A minibinder for the tRNA-binding domain of methionine–tRNA ligase

This site sets a lysine-rich loop beside a patch of leucine, cysteine and methionine, with acidic residues at its edge. A binder has to cover the nonpolar surface while accommodating flexible charged groups that water already solvates well. The target is the tRNA-binding domain of methionine–tRNA ligase from Methanocaldococcus jannaschii, and the binder is a helical protein of 93 residues.

Target sequence: YLEKIDLRVGEVVEAEDIPKSKKLLKLMVDLGDEKRQIVSGIKGYYKPEDLVGKKVIVICNLKPAKLCGVLSEGMILAAEDDEGNVSLLTVDKDIKAGSKVR

Starting binder: SELLEEMREVVEEFKREHPEFASFFDDFYDNFEDFLELAQGESDEEILEEFENLFNHYALMHFSLVARNIEVFEEFRRRMREILLAYLRRRSQ

Modelled complex:
């Protein structure tokens, strides 16, 4: 029996480095009716300036957790290949932040 | 530090046995190392919580690999946690 996963389209509205971390970025992600702080291990694959305005896929029903002392209220999804390249999942056509993934 | 050296040995062991999962082992270790090197005065509970939060974060980030090979990742977690617990017991004396 599979548990339900709450996936939504988000839009990155802010991105910055976490000073204590070589690999984590702090993002503010707009989910339409709210914005959430999300910590993601994509530093080095994406620069903060390349993330702002990007549509991403967010797992919204995770327990909040601190990562390097910074609260994270979700996770953005990415794909990784056998060579260690990382690419964020996004939407093909424009759709509003907060749209549910089905 | 002695803690990080012991943890690094486990990371290198698991990378040799499971090179296809190297990114997970390196990501977890590098972030935990960053936390420990920059943290000042963290309690044992805070350090253990960060360990679990980072592990869960990267396990979910690599969820398809973890789901197919859960025994490998749980053994890695167990080994690393044992090292951390031994260190925390020693520093409290």
């Amino acid at each position: 029996y599979l548990e339900k996963i709450d996936l939504r389209v988000g839009e990155v509205v802010e991105a910055e480095d976490i000073p204590k971390s070589k690999k984590l970025l702090k993002l503010m992600v707009d989910l339409g009716d709210e914005k959430r702080q999300i910590v993601s291990g994509i530093k080095g694959y994406y620069k903060p300036e390349d993330l702002v305005g990007k549509k991403v896929i967010v797992i919204c029903n995770l327990k909040p957790a601190k990562l390097c002392g910074v609260l994270s209220e979700g996770m953005i999804l990415a794909a990784e290949d056998d060579e260690g390249n990382v690419s964020l999942l996004t939407v093909d056509k424009d759709i509003k932040a907060g749209s549910k993934v089905r | 530090s002695e803690l990080l050296e012991e943890m690094r040995e486990v990371v290198e062991e698991f990378k040799r046995e499971h090179p296809e999962f190297a990114s997970f082992f390196d990501d977890f270790y590098d972030n935990f190392e960053d936390f420990l090197e920059l943290a000042q005065g963290e309690s044992d509970e805070e350090i253990l919580e960060e360990f679990e939060n980072l592990f869960n974060h990267y396990a979910l980030m690599h969820f398809s690999l973890v789901a197919r090979n859960i025994e490998v990742f749980e053994e890695f977690r167990r080994r690393m946690r044992e090292i951390l617990l031994a260190y925390l017991r020693r520093r409290s004396q």

All structures and outcomes here are computed predictions, plausible but untested by experiment. Each step changes the incumbent, the best binder so far, and only improvements are carried forward.

The first step puts tryptophan in place of Asp27 and glutamine in place of both Asn31 and Asp34, and is predicted to underperform the incumbent. In the starting binder, these helix 2 aspartates form salt bridges with the target's Lys23 and Lys22 respectively, while Asn31 rests against target Lys23 and Leu24. The variant cannot be placed reliably, perhaps because it offers the lysines less negative charge.

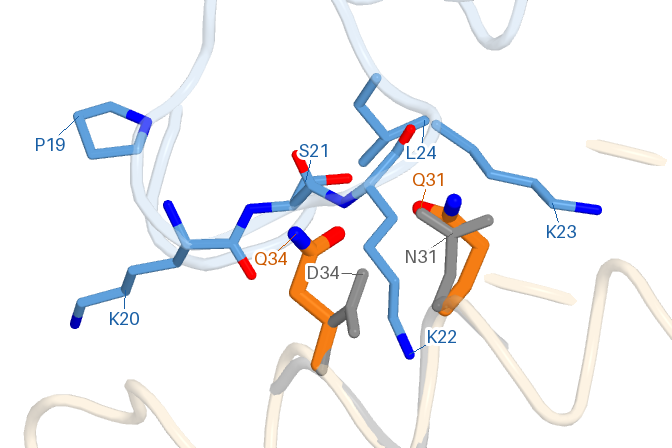
Glutamine in place of Asn31 and Asp34, overlaid on the earlier pose beside target Pro19 to Leu24, with old side chains gray, new ones orange and target residues blue. Throughout, dashed lines are the polar contacts of just the one model drawn; a bond that most other predictions lack is treated as absent in the text.

With glutamate in place of Asp34 and lysine in place of Met61, predicted binding strength shrinks. Besides its salt bridge, Asp34 hydrogen-bonds to the backbone of target Lys22, while Met61 in helix 3 grazes target Gly41, Ile42 and Met75. No dependable pose emerges; either a longer acid or a charge near nonpolar surface could be responsible.

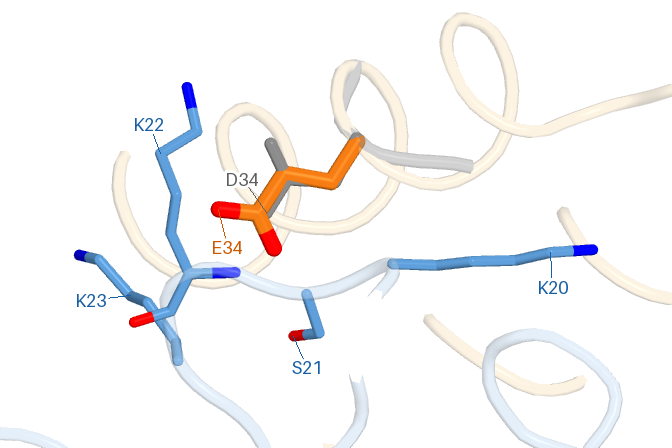
Glutamate in place of Asp34, overlaid on the earlier pose beside target Lys20 to Lys23.

The sequence containing tryptophan in place of Asp30, glutamine in place of Leu38 and phenylalanine in place of Leu60 is predicted to bind more loosely. The original residues respectively pair with target Lys23, lean on its Lys20, and cover its Ile59, Leu62 and Met75. The new geometry is uncertain, and the three effects cannot be separated.

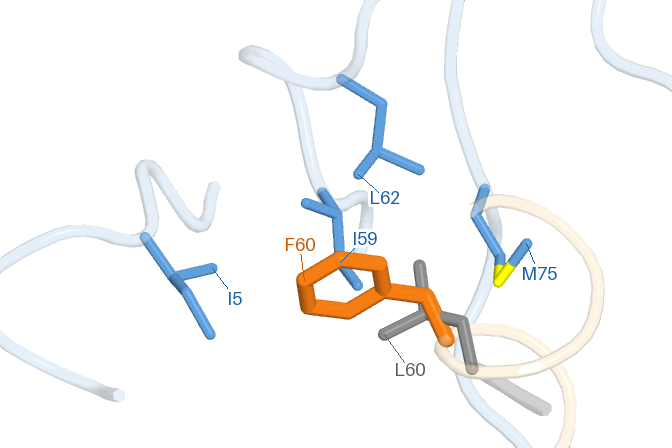
Phenylalanine in place of Leu60, near target Ile59, Leu62 and Met75.

Glycine in place of Asp34, together with phenylalanine in place of Leu60, roughly matches the incumbent in the prediction. Glycine gives up the bonds to target Lys22, and phenylalanine retains only the packing on target Met75. The contacts do not explain why these losses are tolerated. Neither change is kept.

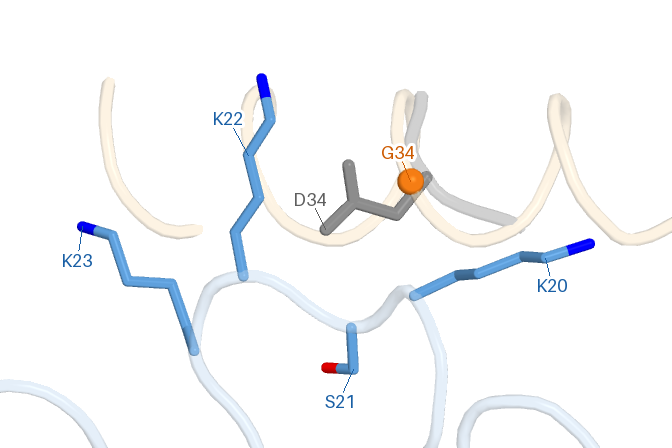
Glycine in place of Asp34, beside target Lys20 to Lys23.

For the variant with leucine in place of Phe35 and methionine in place of Asn53, computed binding weakens. Phe35 touches target Cys68, and Asn53 lies against target Ala65 and hydrogen-bonds to the backbone of its Lys66. Methionine cannot replace that bond, a possible cost, though there is no trustworthy pose to inspect.

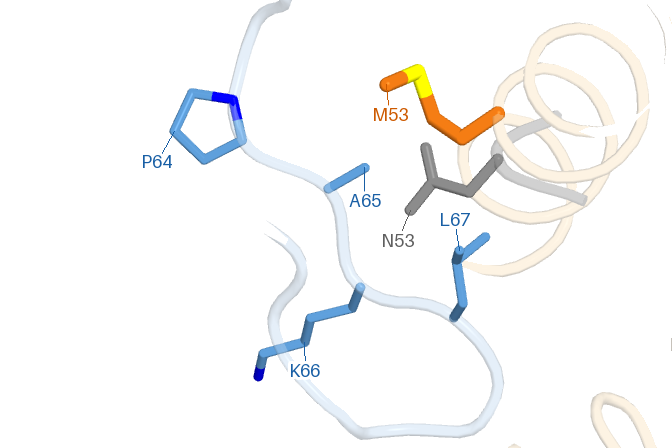
Methionine in place of Asn53, beside target Pro64 to Leu67.

The sequence with glutamine in place of Asp34 and tryptophan in place of Glu50 is expected to bind less tightly. It removes an acid paired with target Lys22 and another that meets target Leu67 and the backbone of its Cys68. Where the replacements settle is unresolved.

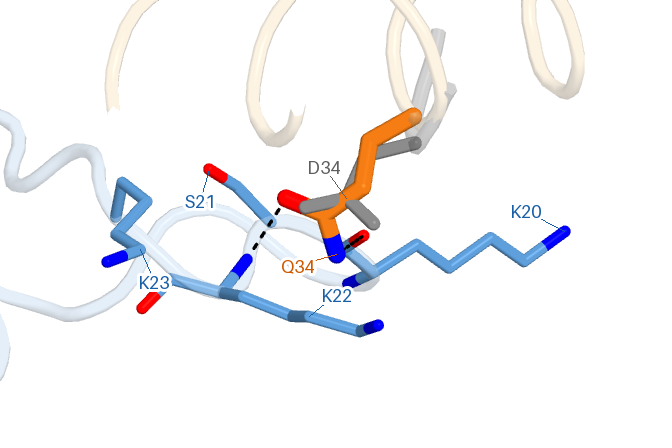
Glutamine in place of Asp34, beside target Lys20 to Lys23.

Asparagine in place of Ser23, isoleucine in place of Leu38 and arginine in place of Leu65 leave the design about level with the incumbent in the model. Asn23 keeps the hydrogen bond to target Glu80 and adds one to its Gly84 backbone, while Ile38 still meets target Lys20. Arg65 forms new salt bridges with target Glu80 and Asp82. These polar gains may only repay the cost of shedding water, and the starting binder stays.

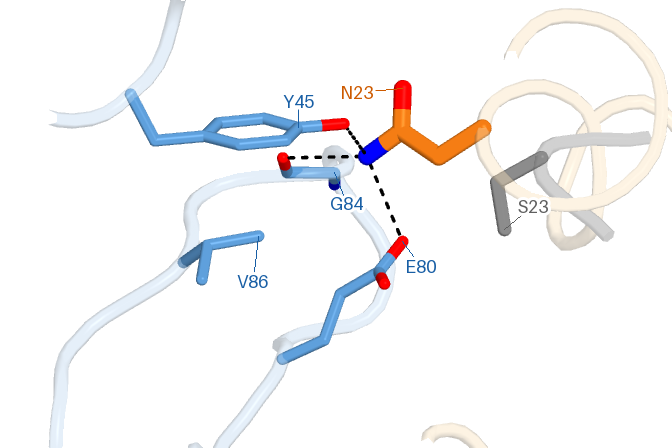
Asparagine in place of Ser23, near target Glu80 and Gly84.

With serine in place of Asn31, predicted binding strength grows. Asparagine presses against target Lys23 and Leu24, whereas serine only brushes them and target Cys68, and the binder's Asp30 gains packing on target Lys22. A smaller side chain probably lets helix 2 sit more comfortably against the loop. This becomes the incumbent.

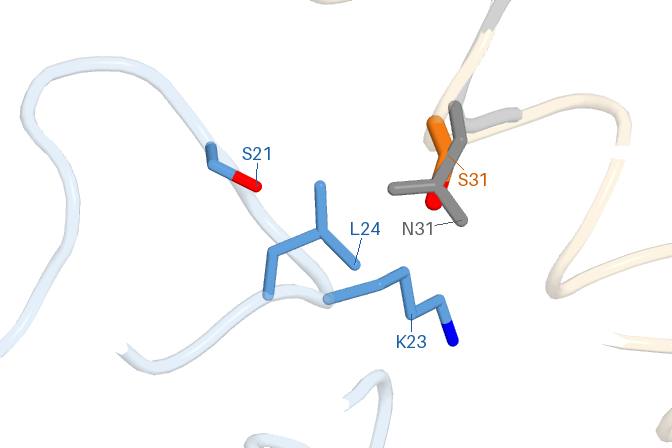
Serine in place of Asn31, near target Ser21, Lys23 and Leu24.

The sequence containing asparagine in place of Phe35, isoleucine in place of Leu38 and aspartate in place of Glu42 is predicted to bind far more tightly. Asn35 preserves the packing on target Cys68 and adds a hydrogen bond to its backbone, while Ile38 spans target Lys20 and Cys68. Asp42, in a loop, has no lasting contact. The binder's Glu37 now reaches target Lys20, and its Glu50 releases target Leu67 and Cys68. The new backbone bond is an attractive explanation, but the changes arrive together, and all three are carried forward.

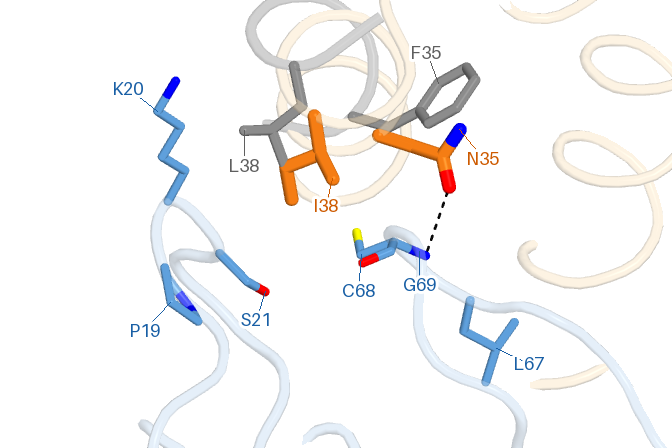
Asparagine in place of Phe35 and isoleucine in place of Leu38, near target Lys20 and Cys68.

Glutamate in place of Asp30, methionine in place of Asn35 and leucine in place of Asn53 are predicted to fall short of the incumbent. Glu30 keeps aspartate's contacts, but the nonpolar replacements lose the hydrogen bonds to the target backbone at Cys68 and Lys66, and the binder's Leu54 leaves target Leu67. New contacts with target Glu80 and Asp82 apparently do not compensate.

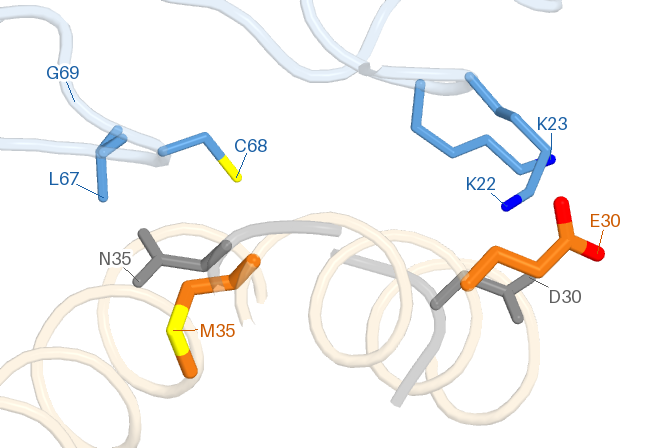
Glutamate in place of Asp30 and methionine in place of Asn35, near target Lys22, Lys23 and Cys68.

With asparagine in place of Ile38, glutamine in place of Glu50 and glycine in place of Tyr58, modelled binding strength drops sharply. Ile38 sits against target Lys20 and Cys68, while the other two make only glancing contacts. The variant has no reliable placement; lost packing and a glycine destabilizing helix 3 are both plausible causes.

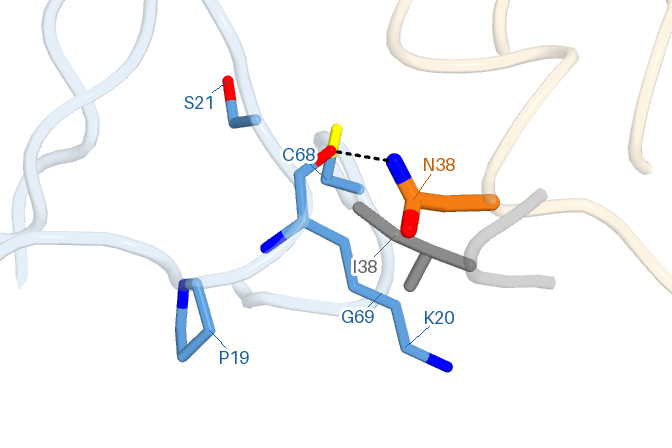
Asparagine in place of Ile38, near target Lys20 and Cys68.

The sequence with serine in place of Asp34 alone is predicted to bind much more loosely. Aspartate lies along target Lys20 to Lys22, engaging both the charge and the backbone of the latter. Serine instead meets target Cys68, and the binder shifts, bonding to the target backbone at Lys66 and Cys68 while its Asp30 loses packing on the lysines. Aspartate seems to hold this incumbent in register, although the earlier tolerance of glycine alongside Phe60 suggests that context matters.

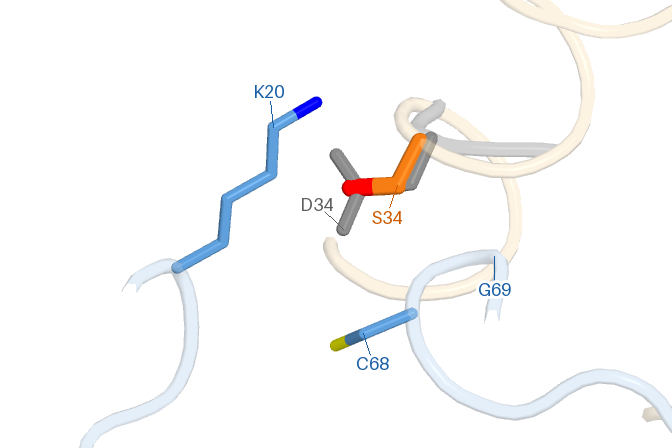
Serine in place of Asp34, with the old binder overlaid on the new pose near target Lys20, Cys68 and Gly69.

Glutamate in place of Asp26, leucine in place of Asn35 and glutamate in place of Tyr58 are predicted to underperform the incumbent by a wide margin. Position 26 stays off the interface, and Leu35 touches target Cys68 without the backbone bond. Glu58 gains a salt bridge to target Lys23 as the binder's Asp30 loses its own, so the lysine may simply be trading partners.

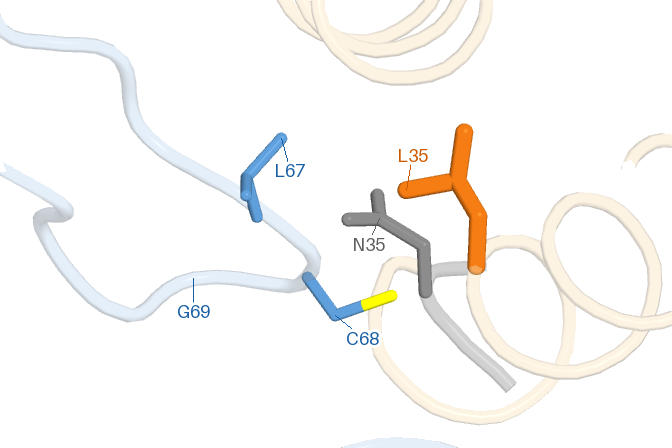
Leucine in place of Asn35, beside target Leu67, Cys68 and Gly69.

For the variant with glutamate in place of Asp34 and tyrosine in place of Asn35, expected binding strength shrinks greatly. Glu34 still hydrogen-bonds to the target loop, but both it and the binder's Glu33 lack the former salt bridges to target Lys22. Tyr35 loses the bond to target Cys68, which the binder's Glu50 takes up again. Preserving charge and packing appears insufficient when the geometry differs.

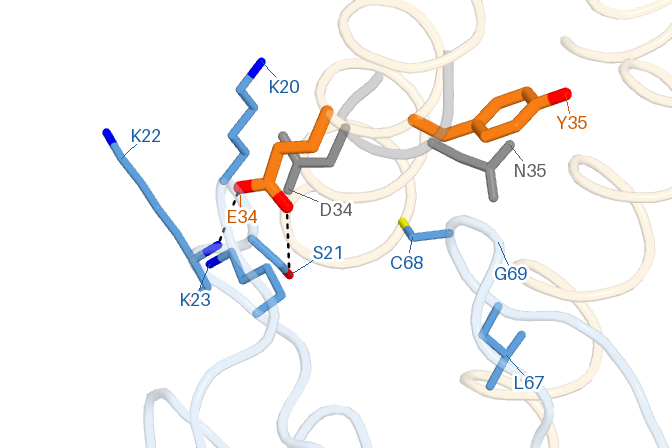
Glutamate in place of Asp34 and tyrosine in place of Asn35, near target Ser21, Lys22 and Cys68.

The sequence containing lysine in place of both Glu37 and Glu50, with arginine in place of His62, is predicted to bind far more loosely. The salt bridge from Glu37 to target Lys20 disappears, and neither new lysine finds a steady partner. Arg62 forms a salt bridge with target Glu80 where histidine makes a hydrogen bond, but the binder sits differently. Repulsion from the lysine-rich surface is a likely contributor.

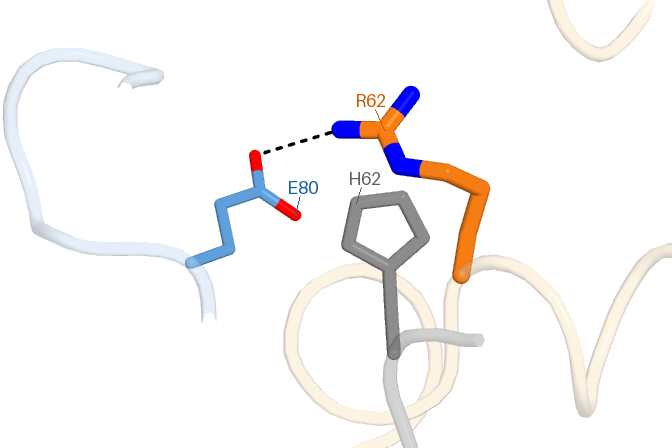
Arginine in place of His62, beside target Glu80.

Leucine in place of Phe21 and glutamate in place of the binder's Gly41 are predicted to outperform the incumbent. Neither position, one in helix 2 and one in a loop, has a persistent target contact before or after, and the binder's Met61 loses packing on target Met75. The contacts do not explain the gain, which might reflect the binder's fold or net charge. Both changes are kept.

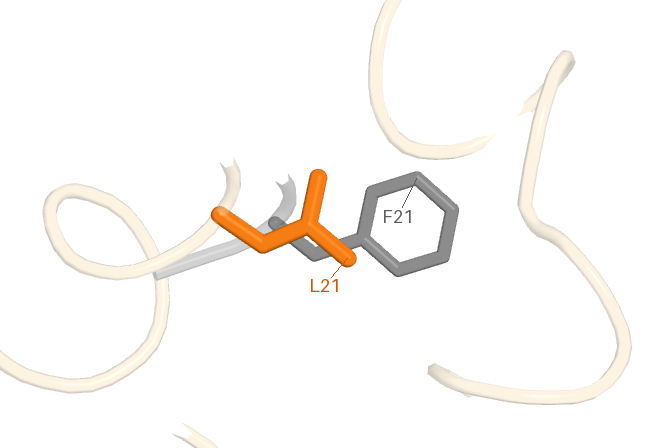
Leucine in place of Phe21, with no target residue near enough to draw.

With leucine in place of Ile38 and glutamine in place of Ser64, computed binding strength falls steeply. Leu38 retains target Cys68, but it and the binder's Glu37 no longer lie against target Lys20. Position 64, in helix 4, remains without a steady contact. Isoleucine's branching may fit this incumbent better, though the step does not isolate it.

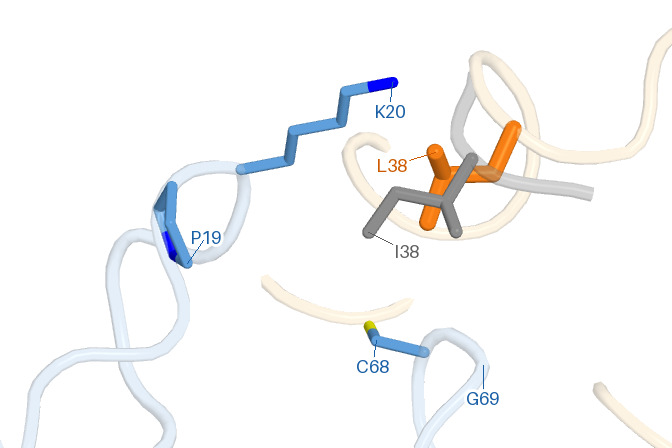
Leucine in place of Ile38, near target Lys20 and Cys68.

The sequence with histidine in place of Ser23 and glutamine in place of Ser31 is expected to bind much less tightly. Position 23 only skims target Glu80 either way. Gln31 gains a hydrogen bond to target Ser21 and packing on its Lys23 and Leu24, yet the binder's Asp30 loses target Lys22, and its His57 loses target Ser40 and Gly41. Bulk at position 31 may prop the surfaces apart.

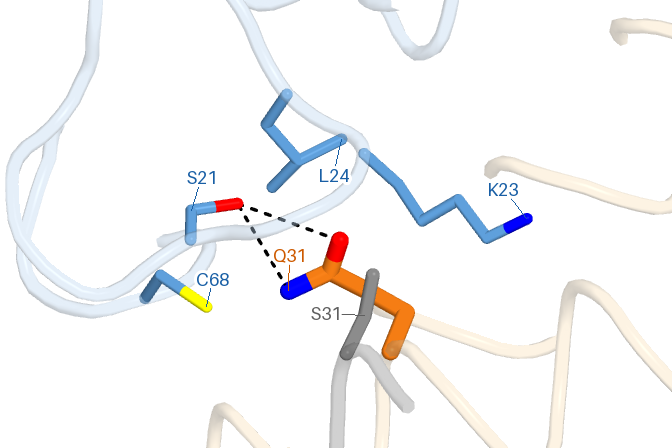
Glutamine in place of Ser31, near target Ser21, Lys23 and Leu24.

Phenylalanine in place of Leu54 is predicted to fall far below the incumbent. Leucine reaches from helix 3 onto target Leu67, and with this single change no convincing pose remains. The rigid ring is probably too large for the space.

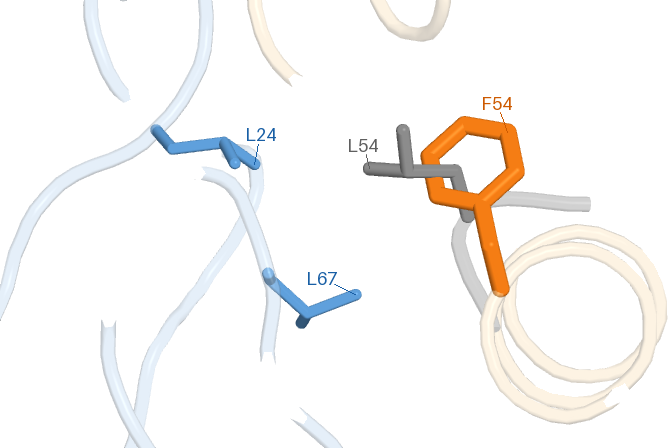
Phenylalanine in place of Leu54, near target Leu24 and Leu67.

The best design overall carries Leu21, Ser31, Asn35, Ile38, Glu41 and Asp42. It is predicted to bind far better than the starting binder, and its interface is modelled with confidence.

Final binder: SELLEEMREVVEEFKREHPELASFFDDFYDSFEDNLEIAQEDSDEEILEEFENLFNHYALMHFSLVARNIEVFEEFRRRMREILLAYLRRRSQ

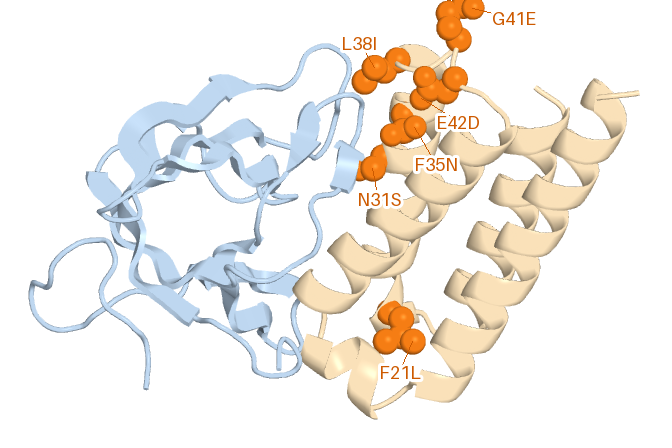
The final complex, with the target pale blue, the binder pale orange and side chains that differ from the start as orange spheres.

The predictions favor an acidic face on helix 2, with binder Asp27, Asp30, Glu33, Asp34 and Glu37 meeting target Lys20, Lys22 and Lys23. Single changes support aspartate over serine at binder position 34 and a small serine at 31. Grouped changes point to asparagine at 35, bonding to the backbone of target Cys68, and isoleucine at 38, between target Lys20 and Cys68.

On helix 3, the favored design keeps Asn53 for the backbone of target Lys66 and Leu54 against target Leu67. Binder His57, Tyr58, Leu60 and Met61 cover the surface around target Gly41, Tyr45, Leu62 and Met75, and binder His62 reaches target Glu80, though none of these five is tested alone. The predictions argue against extra bulk at binder positions 31 and 54 and, less directly, against nonpolar replacements for the backbone-binding asparagines or positive charge facing the lysines. Added contacts are no sure gain, particularly when they displace others.